The target is a DUF1905 domain-containing protein from the Terrabacteria group.

Target sequence: MTLTFSGRLWYWAGPAPWYFISVPPEQCHDLHAASRLVSYGWGMMPVRARIGDTTWKTSLFPQEDRYIVPIKASIRKAERLQQDDEVTVQLAMRS

Its site spans strands bearing aromatic and basic side chains, neighboring loops and a short stretch of helix. The binder is an antibody Fv with heavy (HC) and light (LC) chains.

Starting design: VH: QVQLVQSGAEVKKPGASVKVSCKAFGYTFLWSLIHWVRQAPGQGLEWVGWIVAYSGETNYAQKFQGRVTMTRDTSISTAYMELSRLRSDDTAVYYCARDDLLDPDDHIWGQGTMVTVSS VL: DIQMTQSPSSVSASVGDRVTIACRASESIIYNLNWYQQRPGKAPQLLIYATDFLMSGVPSRFSGSGSGTDFTLTINSLQPEDFATYYCQQYYNGIYTFGGGTKLEIK

Here is the predicted structure of the unmutated complex.
Amino acid sequence: MTLTFSGRLWYWAGPAPWYFISVPPEQCHDLHAASRLVSYGWGMMPVRARIGDTTWKTSLFPQEDRYIVPIKASIRKAERLQQDDEVTVQLAMRS
Amino acid sequence: QVQLVQSGAEVKKPGASVKVSCKAFGYTFLWSLIHWVRQAPGQGLEWVGWIVAYSGETNYAQKFQGRVTMTRDTSISTAYMELSRLRSDDTAVYYCARDDLLDPDDHIWGQGTMVTVSS
Amino acid sequence: DIQMTQSPSSVSASVGDRVTIACRASESIIYNLNWYQQRPGKAPQLLIYATDFLMSGVPSRFSGSGSGTDFTLTINSLQPEDFATYYCQQYYNGIYTFGGGTKLEIK
Repeated sequence: MTLTFSGRLWYWAGPAPWYFISVPPEQCHDLHAASRLVSYGWGMMPVRARIGDTTWKTSLFPQEDRYIVPIKASIRKAERLQQDDEVTVQLAMRS
Repeated sequence: QVQLVQSGAEVKKPGASVKVSCKAFGYTFLWSLIHWVRQAPGQGLEWVGWIVAYSGETNYAQKFQGRVTMTRDTSISTAYMELSRLRSDDTAVYYCARDDLLDPDDHIWGQGTMVTVSS
Repeated sequence: DIQMTQSPSSVSASVGDRVTIACRASESIIYNLNWYQQRPGKAPQLLIYATDFLMSGVPSRFSGSGSGTDFTLTINSLQPEDFATYYCQQYYNGIYTFGGGTKLEIK
């Protein structure tokens, strides 16, 4: 299964600060069904992600009824991403 | 240079407790899932439990419920495993291992800590 | 806790051979299975997570397959460095269980 969407890069200033992009609600239905198939202790789902020319492996985090994509520093640097940028993301998952 | 460095070998008597430390270097400790895995001499791998560094949430194998406590100190990027009421069959190398909650492709092991329980 | 049965317990093979190692879970774990390699005297290393995702740096001669209760690690064209002990590990529901291991020895 492959998803393409755009979302805002946002900063979580919680106890473990990090950067995320949220999956739009309309695409979370398919991810929610697939998440029942993967357990990582937190319901995280392994994916391959791509932004621009950079591809990497990551996991989707469940957040309430949605999923969020963690965007690590090396990706943000390589693609010159900054907080509040609108970013196009491609995800490839097990189907 | 990401690595986990564990505390040194321990020799304990039956009935004692041991506390093994696992210090993380070179990455974001708070996004770690720290596993503890043991291996008795000449035996296979046995999972003891995990701790989520940022929350302190733990989960233990049923065999160790009531005897193991996992903790962490986020200010020094260190996880701990304490095993109580030691028996001779707790003699093993105890490993910590880190899964990166943000990157499934990032997985590393500590060097192991030998714990010997003998009377 | 879910039990993992690994077979064979040992196998002798030659460089260049193709080897398969089986792992069976006592109940469905869907795709939640890892494969580890442990060389003598060393800490284990994760080879494959989620059934068939190769870790970076793992040679493409390693592959994983399966779903539900039955899983397989395949090593194509064995190299000298592949002689080690291999473990499967399930992680369904956040409880982790290793299989008993398979020792791969040089013939």

Numbering is sequential along each chain, and residues without an HC or LC label belong to the target. All structures and binding outcomes here come from computer prediction, with nothing measured at the bench. Each variant is made from the running best, initially the starting design, and compared with it.

## Variant 1: HC 101 and 105

The HC changes are L to F at position 101 and D to E at position 105. The leucine rests against W42 and M44, and the aspartate forms a salt bridge with K57. The pair is computed to be neutral and is not kept. Both replacements retain these partners, probably because they preserve hydrophobicity and charge, respectively.

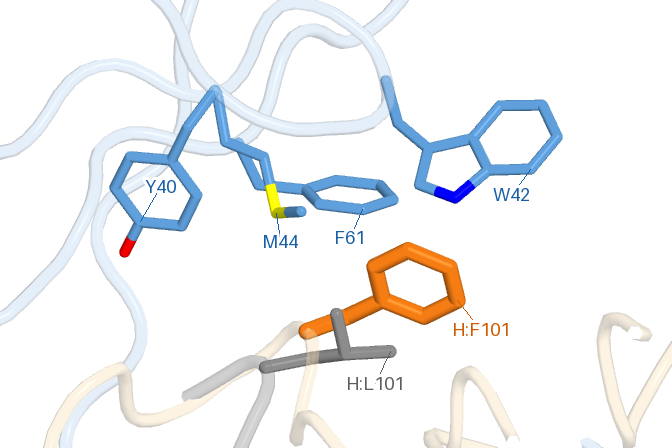
HC L to F at position 101, with the old side chain gray, the new one orange, and target Y40, W42, M44 and F61 blue. In every panel, a dashed line is a polar contact in that particular model; the discussion ignores those that don't recur across predictions.

## Variant 2: HC 104 and LC 52

P to T at HC position 104 accompanies D to W at LC position 52. The proline lies against K57 and T58, while the aspartate pairs with R94. This variant is computed to be unfavorable and is dropped. Its pose is uncertain, but losing a rigid ring or a salt bridge could be responsible.

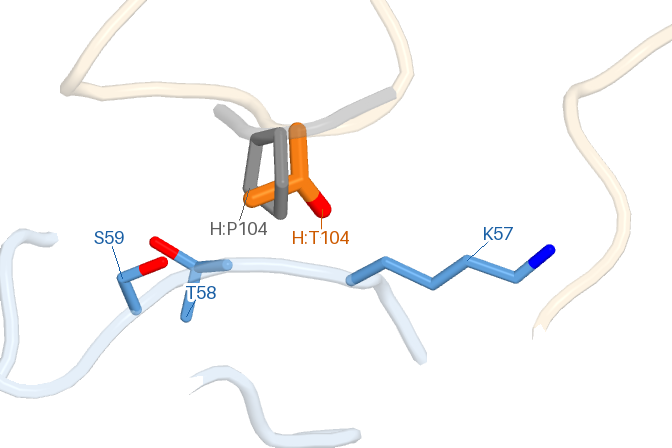
HC P to T at position 104, with target K57, T58 and S59.

## Variant 3: HC 101

L to Y at HC position 101 replaces the leucine touching W42 and M44. The computed effect is neutral, so leucine stays. Tyrosine keeps both contacts and reaches F61, while HC Y54 loses A16 and W42, possibly offsetting the gain.

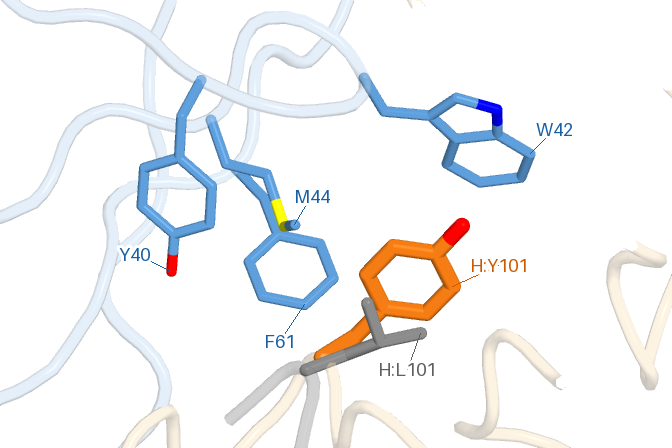
HC L to Y at position 101, with target W42, M44 and F61.

## Variant 4: HC 102 and LC 52

This variant combines L to D at HC position 102 with D to S at LC position 52. The leucine sits among W18, F61 and P70, and the aspartate pairs with R94. Computed to be strongly unfavorable, it is discarded. No reliable pose emerges, though placing a charge in a hydrophobic patch and removing a salt bridge are both plausible costs.

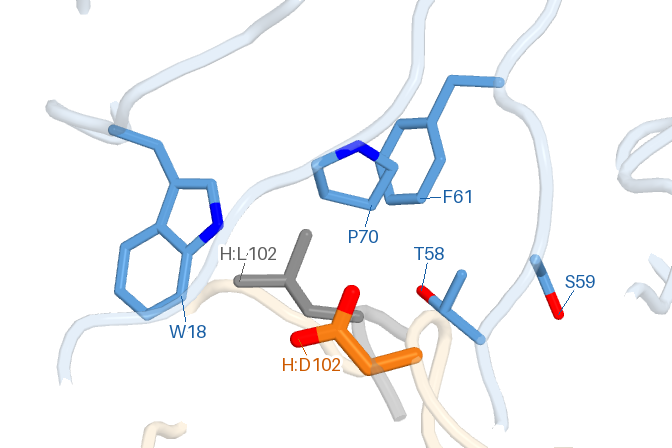
HC L to D at position 102, with target W18, F61 and P70.

## Variant 5: HC 54 and 99

The HC takes Y to R at position 54 and D to L at position 99. The tyrosine contacts A16 and W42, whereas the aspartate has no consistent target partner. Together they are computed to be strongly unfavorable, and neither is kept. The modelled complex is too uncertain to show why.

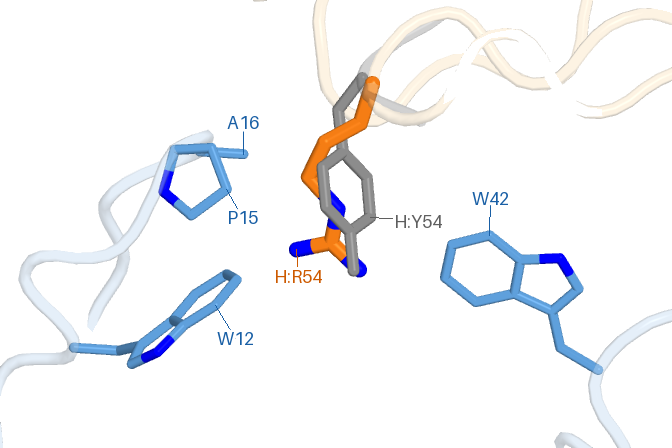
HC Y to R at position 54, laid onto the earlier design's pose, with target W12, P15, A16 and W42.

## Variant 6: LC 53

F to V at LC position 53 removes a ring that only grazes P46, R48 and R94. The change is computed to be neutral, leaving the running best in place. Valine just brushes K57, suggesting that neither side chain contributes much.

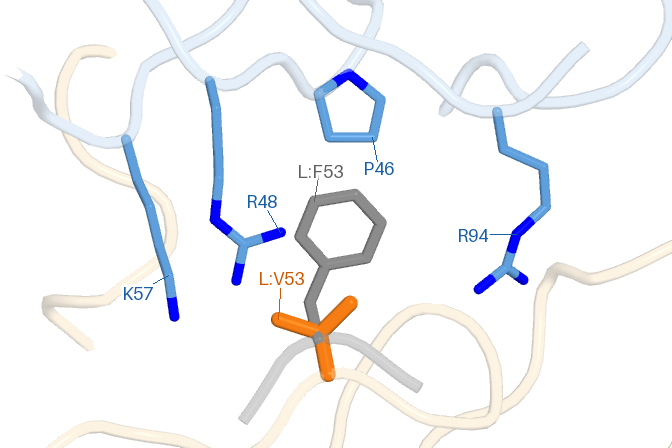
LC F to V at position 53, with target P46, R48, K57 and R94.

## Variant 7: LC 53

F to W at LC position 53 enlarges the same ring at the fringe of P46, R48 and R94. This is computed to be favorable and becomes the running best. Tryptophan settles against P46, V47 and R48, its larger ring apparently spanning a gap to this strand.

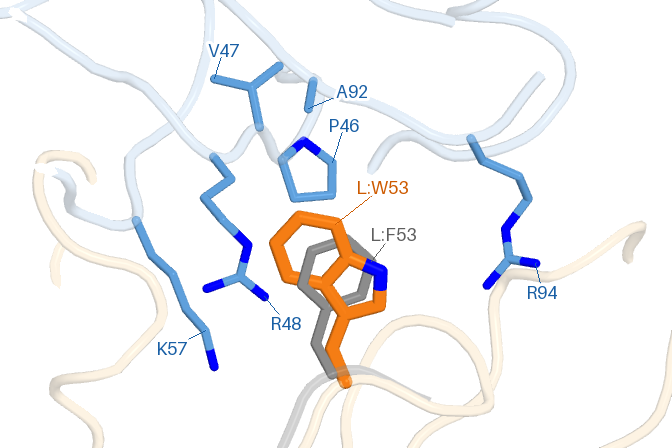
LC F to W at position 53, with target P46, V47 and R48.

## Variant 8: HC 30 and 54

The HC changes are L to Y at position 30 and Y to M at position 54. In the running best, HC L30 touches A16, and HC Y54 touches W12, A16 and W42. The combination is computed to be strongly favorable, and both changes carry forward.

HC Y30 covers W12, P15 and A16, while HC M54 meets W42 and F61. The HC D100 backbone also gains a hydrogen bond to Y40. A broad ring may suit the tryptophan and proline surface, and flexible methionine may fit between the aromatics, but neither change is tested alone.

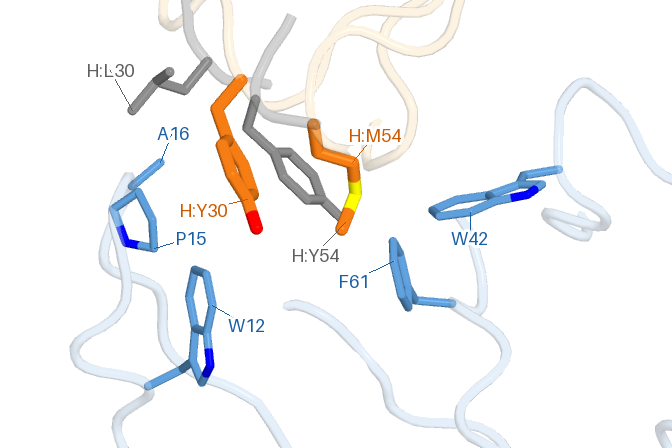
HC L to Y at position 30 and Y to M at position 54, with target W12, P15, A16, W42 and F61.

## Variant 9: LC 30

I to S at LC position 30 replaces a hydrophobic side chain resting on L37. Computed to be favorable, it joins the running best. Serine still touches L37 and adds a hydrogen bond to its backbone, which may outweigh the W42 contacts lost by HC S55 and HC E57.

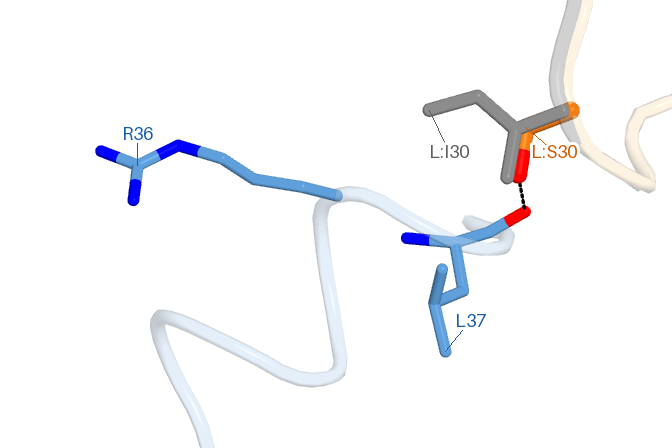
LC I to S at position 30, with target R36 and L37.

## Variant 10: LC 53

W to F at LC position 53 shrinks the ring now lying against P46, V47, R48 and K57. The reversal is computed to be strongly unfavorable, so tryptophan stays. Phenylalanine reaches the same residues, but HC positions 100 to 102 lose backbone hydrogen bonds to Y40 and S59. The larger ring may help seat the whole Fv.

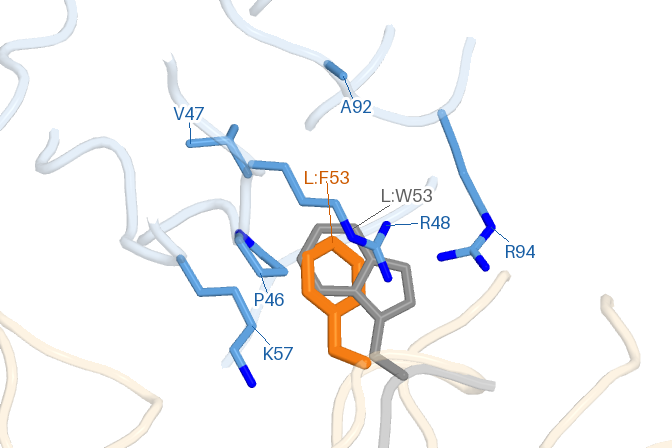
LC W to F at position 53, with target P46, V47, R48 and K57.

## Variant 11: HC 100 and LC 96

D to T at HC position 100 comes with Y to R at LC position 96. The aspartate's backbone hydrogen-bonds to Y40, and the tyrosine bonds to the G41 backbone. The result is computed to be strongly unfavorable and is set aside. Threonine has no stable contact, arginine bonds to the Y40 backbone instead, and HC positions 101 to 103 lose backbone bonds. Either change could be displacing that loop.

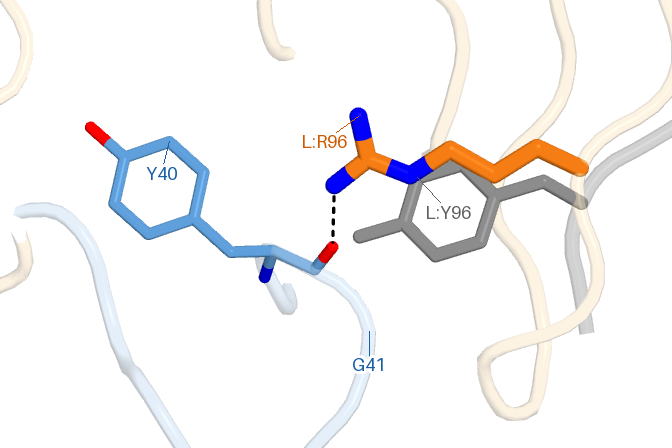
LC Y to R at position 96, with target Y40 and G41.

## Variant 12: LC 91 and 96

The LC takes Y to I at position 91 and Y to F at position 96. The first tyrosine lies along V38, S39 and Y40, and the second bonds to the G41 backbone. This pairing is computed to be unfavorable, and both tyrosines stay. Isoleucine retains only Y40, and phenylalanine lacks the hydroxyl for the G41 bond. Either loss could matter.

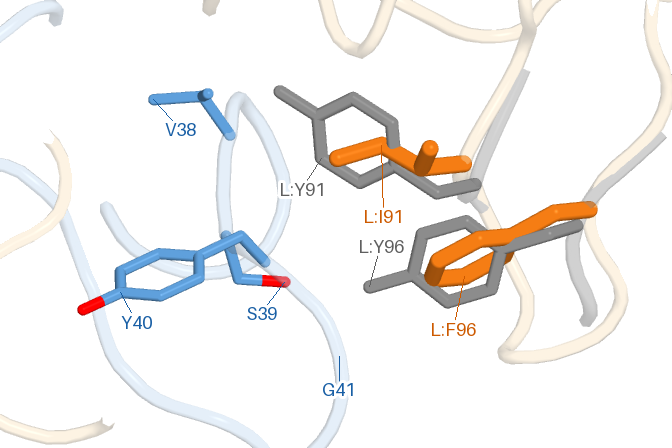
LC Y to I at position 91 and Y to F at position 96, with target V38, S39, Y40 and G41.

## Variant 13: HC 100

D to E at HC position 100 lengthens a residue whose backbone bonds to Y40. It is computed to be strongly unfavorable and is not adopted. Glutamate only skims Y40, and HC L102 loses its backbone bond with S59. Since charge is unchanged, aspartate's geometry may be what supports the loop, a reading that also fits the threonine variant.

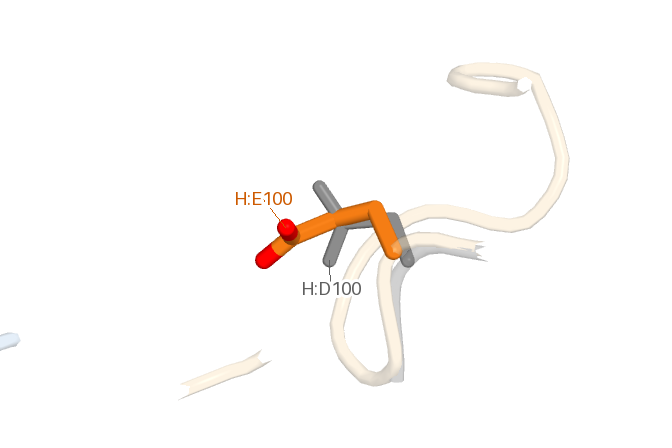
HC D to E at position 100, with no target residue near enough to draw.

## Variant 14: HC 101 and LC 31

L to I at HC position 101 is paired with Y to G at LC position 31. The leucine touches M44 and the tyrosine touches L37 and R94, with their backbones bonding to Y40 and L37, respectively. The variant is computed to be strongly unfavorable and is dropped. Isoleucine contacts W42, M44 and F61, glycine hardly reaches the target, and both backbone bonds disappear. Isoleucine's branching near the backbone or the missing ring may be to blame.

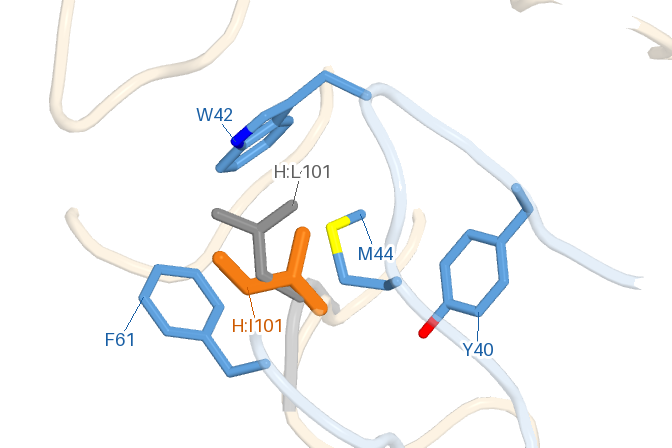
HC L to I at position 101, with target Y40, W42, M44 and F61.

## Variant 15: HC 102 and LC 31

Here L to Q at HC position 102 joins Y to K at LC position 31. The leucine nestles among W18, F61 and P70, and the tyrosine lies against L37 and R94. Computed to be strongly unfavorable, the pair is discarded. Glutamine hydrogen-bonds to W18 but loses F61 and the backbone bond with S59, while lysine sits near R94. Poorer packing and charge repulsion may both contribute.

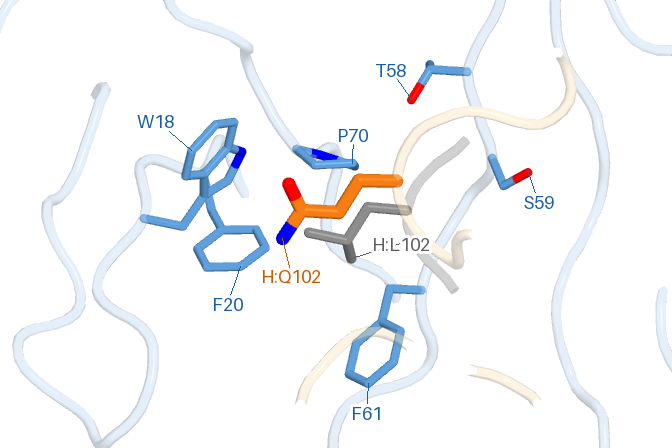
HC L to Q at position 102, with target W18, S59, F61 and P70.

## Variant 16: LC 49 and 51

The LC changes are Y to F at framework position 49 and T to I at position 51. The tyrosine lightly brushes P46 and K57, as the threonine does R94. These are computed to be strongly unfavorable together and are not kept. Phenylalanine meets Y40 and P46, and isoleucine remains peripheral. The cost may be indirect, since the HC loses its K57 salt bridge and backbone bonds to Y40 and S59.

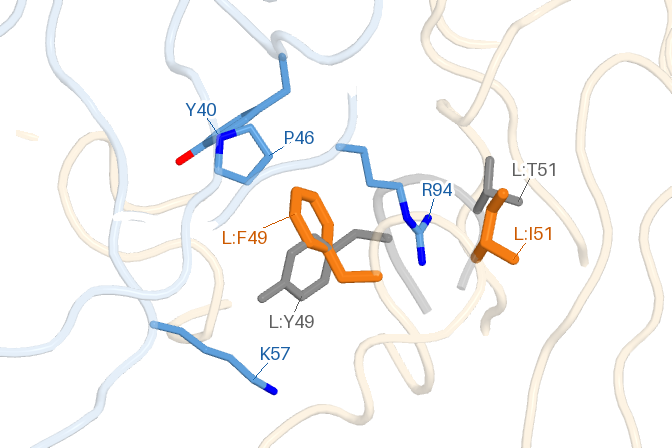
LC Y to F at position 49 and T to I at position 51, with target Y40, P46, K57 and R94.

## Variant 17: HC 52

V to Y at HC position 52 enlarges a side chain resting on W42. The change is computed to be strongly unfavorable, so valine remains. Tyrosine still touches W42, but HC Y30 loses W12 and HC M54 shifts from F61 to W12, suggesting that the bulk displaces its neighbors.

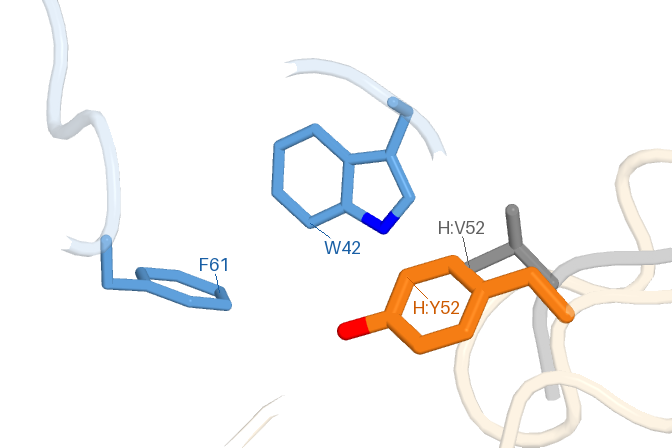
HC V to Y at position 52, with target W42 and F61.

## Variant 18: HC 52 and 54

The HC takes V to F at position 52 and M to W at position 54, where valine touches W42 and methionine touches F61. This variant is computed to be strongly unfavorable and is set aside. Phenylalanine keeps W42, while tryptophan meets W12 in place of F61, and HC Y30 loses W12. Crowding is again plausible, though the two effects cannot be separated.

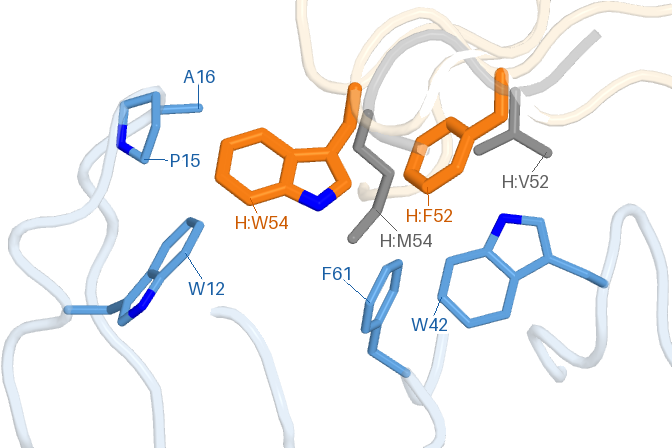
HC V to F at position 52 and M to W at position 54, with target W12, W42 and F61.

## The final design and what the target favors

The overall best is variant 9, which carries HC Y30, HC M54, LC S30 and LC W53. It is computed to be strongly favorable relative to the start, and its interface is predicted with confidence.

Final design: VH: QVQLVQSGAEVKKPGASVKVSCKAFGYTFYWSLIHWVRQAPGQGLEWVGWIVAMSGETNYAQKFQGRVTMTRDTSISTAYMELSRLRSDDTAVYYCARDDLLDPDDHIWGQGTMVTVSS VL: DIQMTQSPSSVSASVGDRVTIACRASESISYNLNWYQQRPGKAPQLLIYATDWLMSGVPSRFSGSGSGTDFTLTINSLQPEDFATYYCQQYYNGIYTFGGGTKLEIK

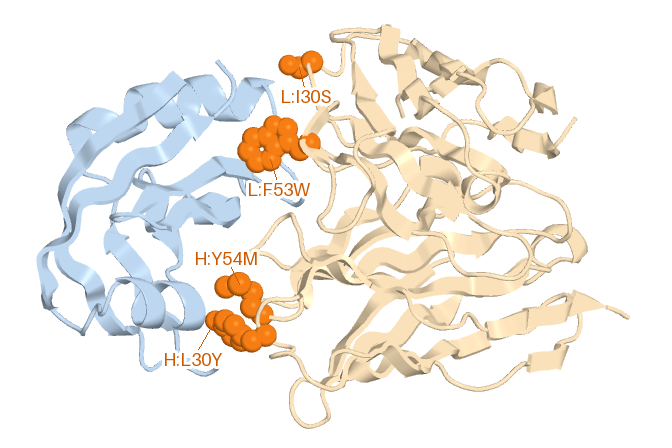
The final complex, with the target pale blue, the binder pale orange and side chains that differ from the start as orange spheres.

The predictions favor hydrophobic cover for the target's aromatic surface: rings at HC 30 and 31 against W12 and A16, compact valine at HC 52 against W42, and leucine at HC 102 among W18, F61 and P70. Methionine suits HC 54, at least alongside HC Y30. HC 101 accepts leucine or, in the starting design, phenylalanine or tyrosine. Backbone bonds from HC 100 to 103 to Y40 and S59 appear worth preserving, with aspartate at HC 100.

On the LC, the predictions favor tryptophan at 53 over P46 to R48, small polar serine at 30 beside L37, and tyrosines at 31, 91 and 96 along L37 to G41. Acidic residues at HC 105 and LC 52 complement K57 and R94.

They argue against a bulky ring at HC 52, glutamate at HC 100 and a smaller side chain at LC 53. On the weaker evidence of paired changes, they also disfavor polar residues at HC 102, positive charge beside R94, loss of the R94 salt bridge, and altering LC 49 and 51 together.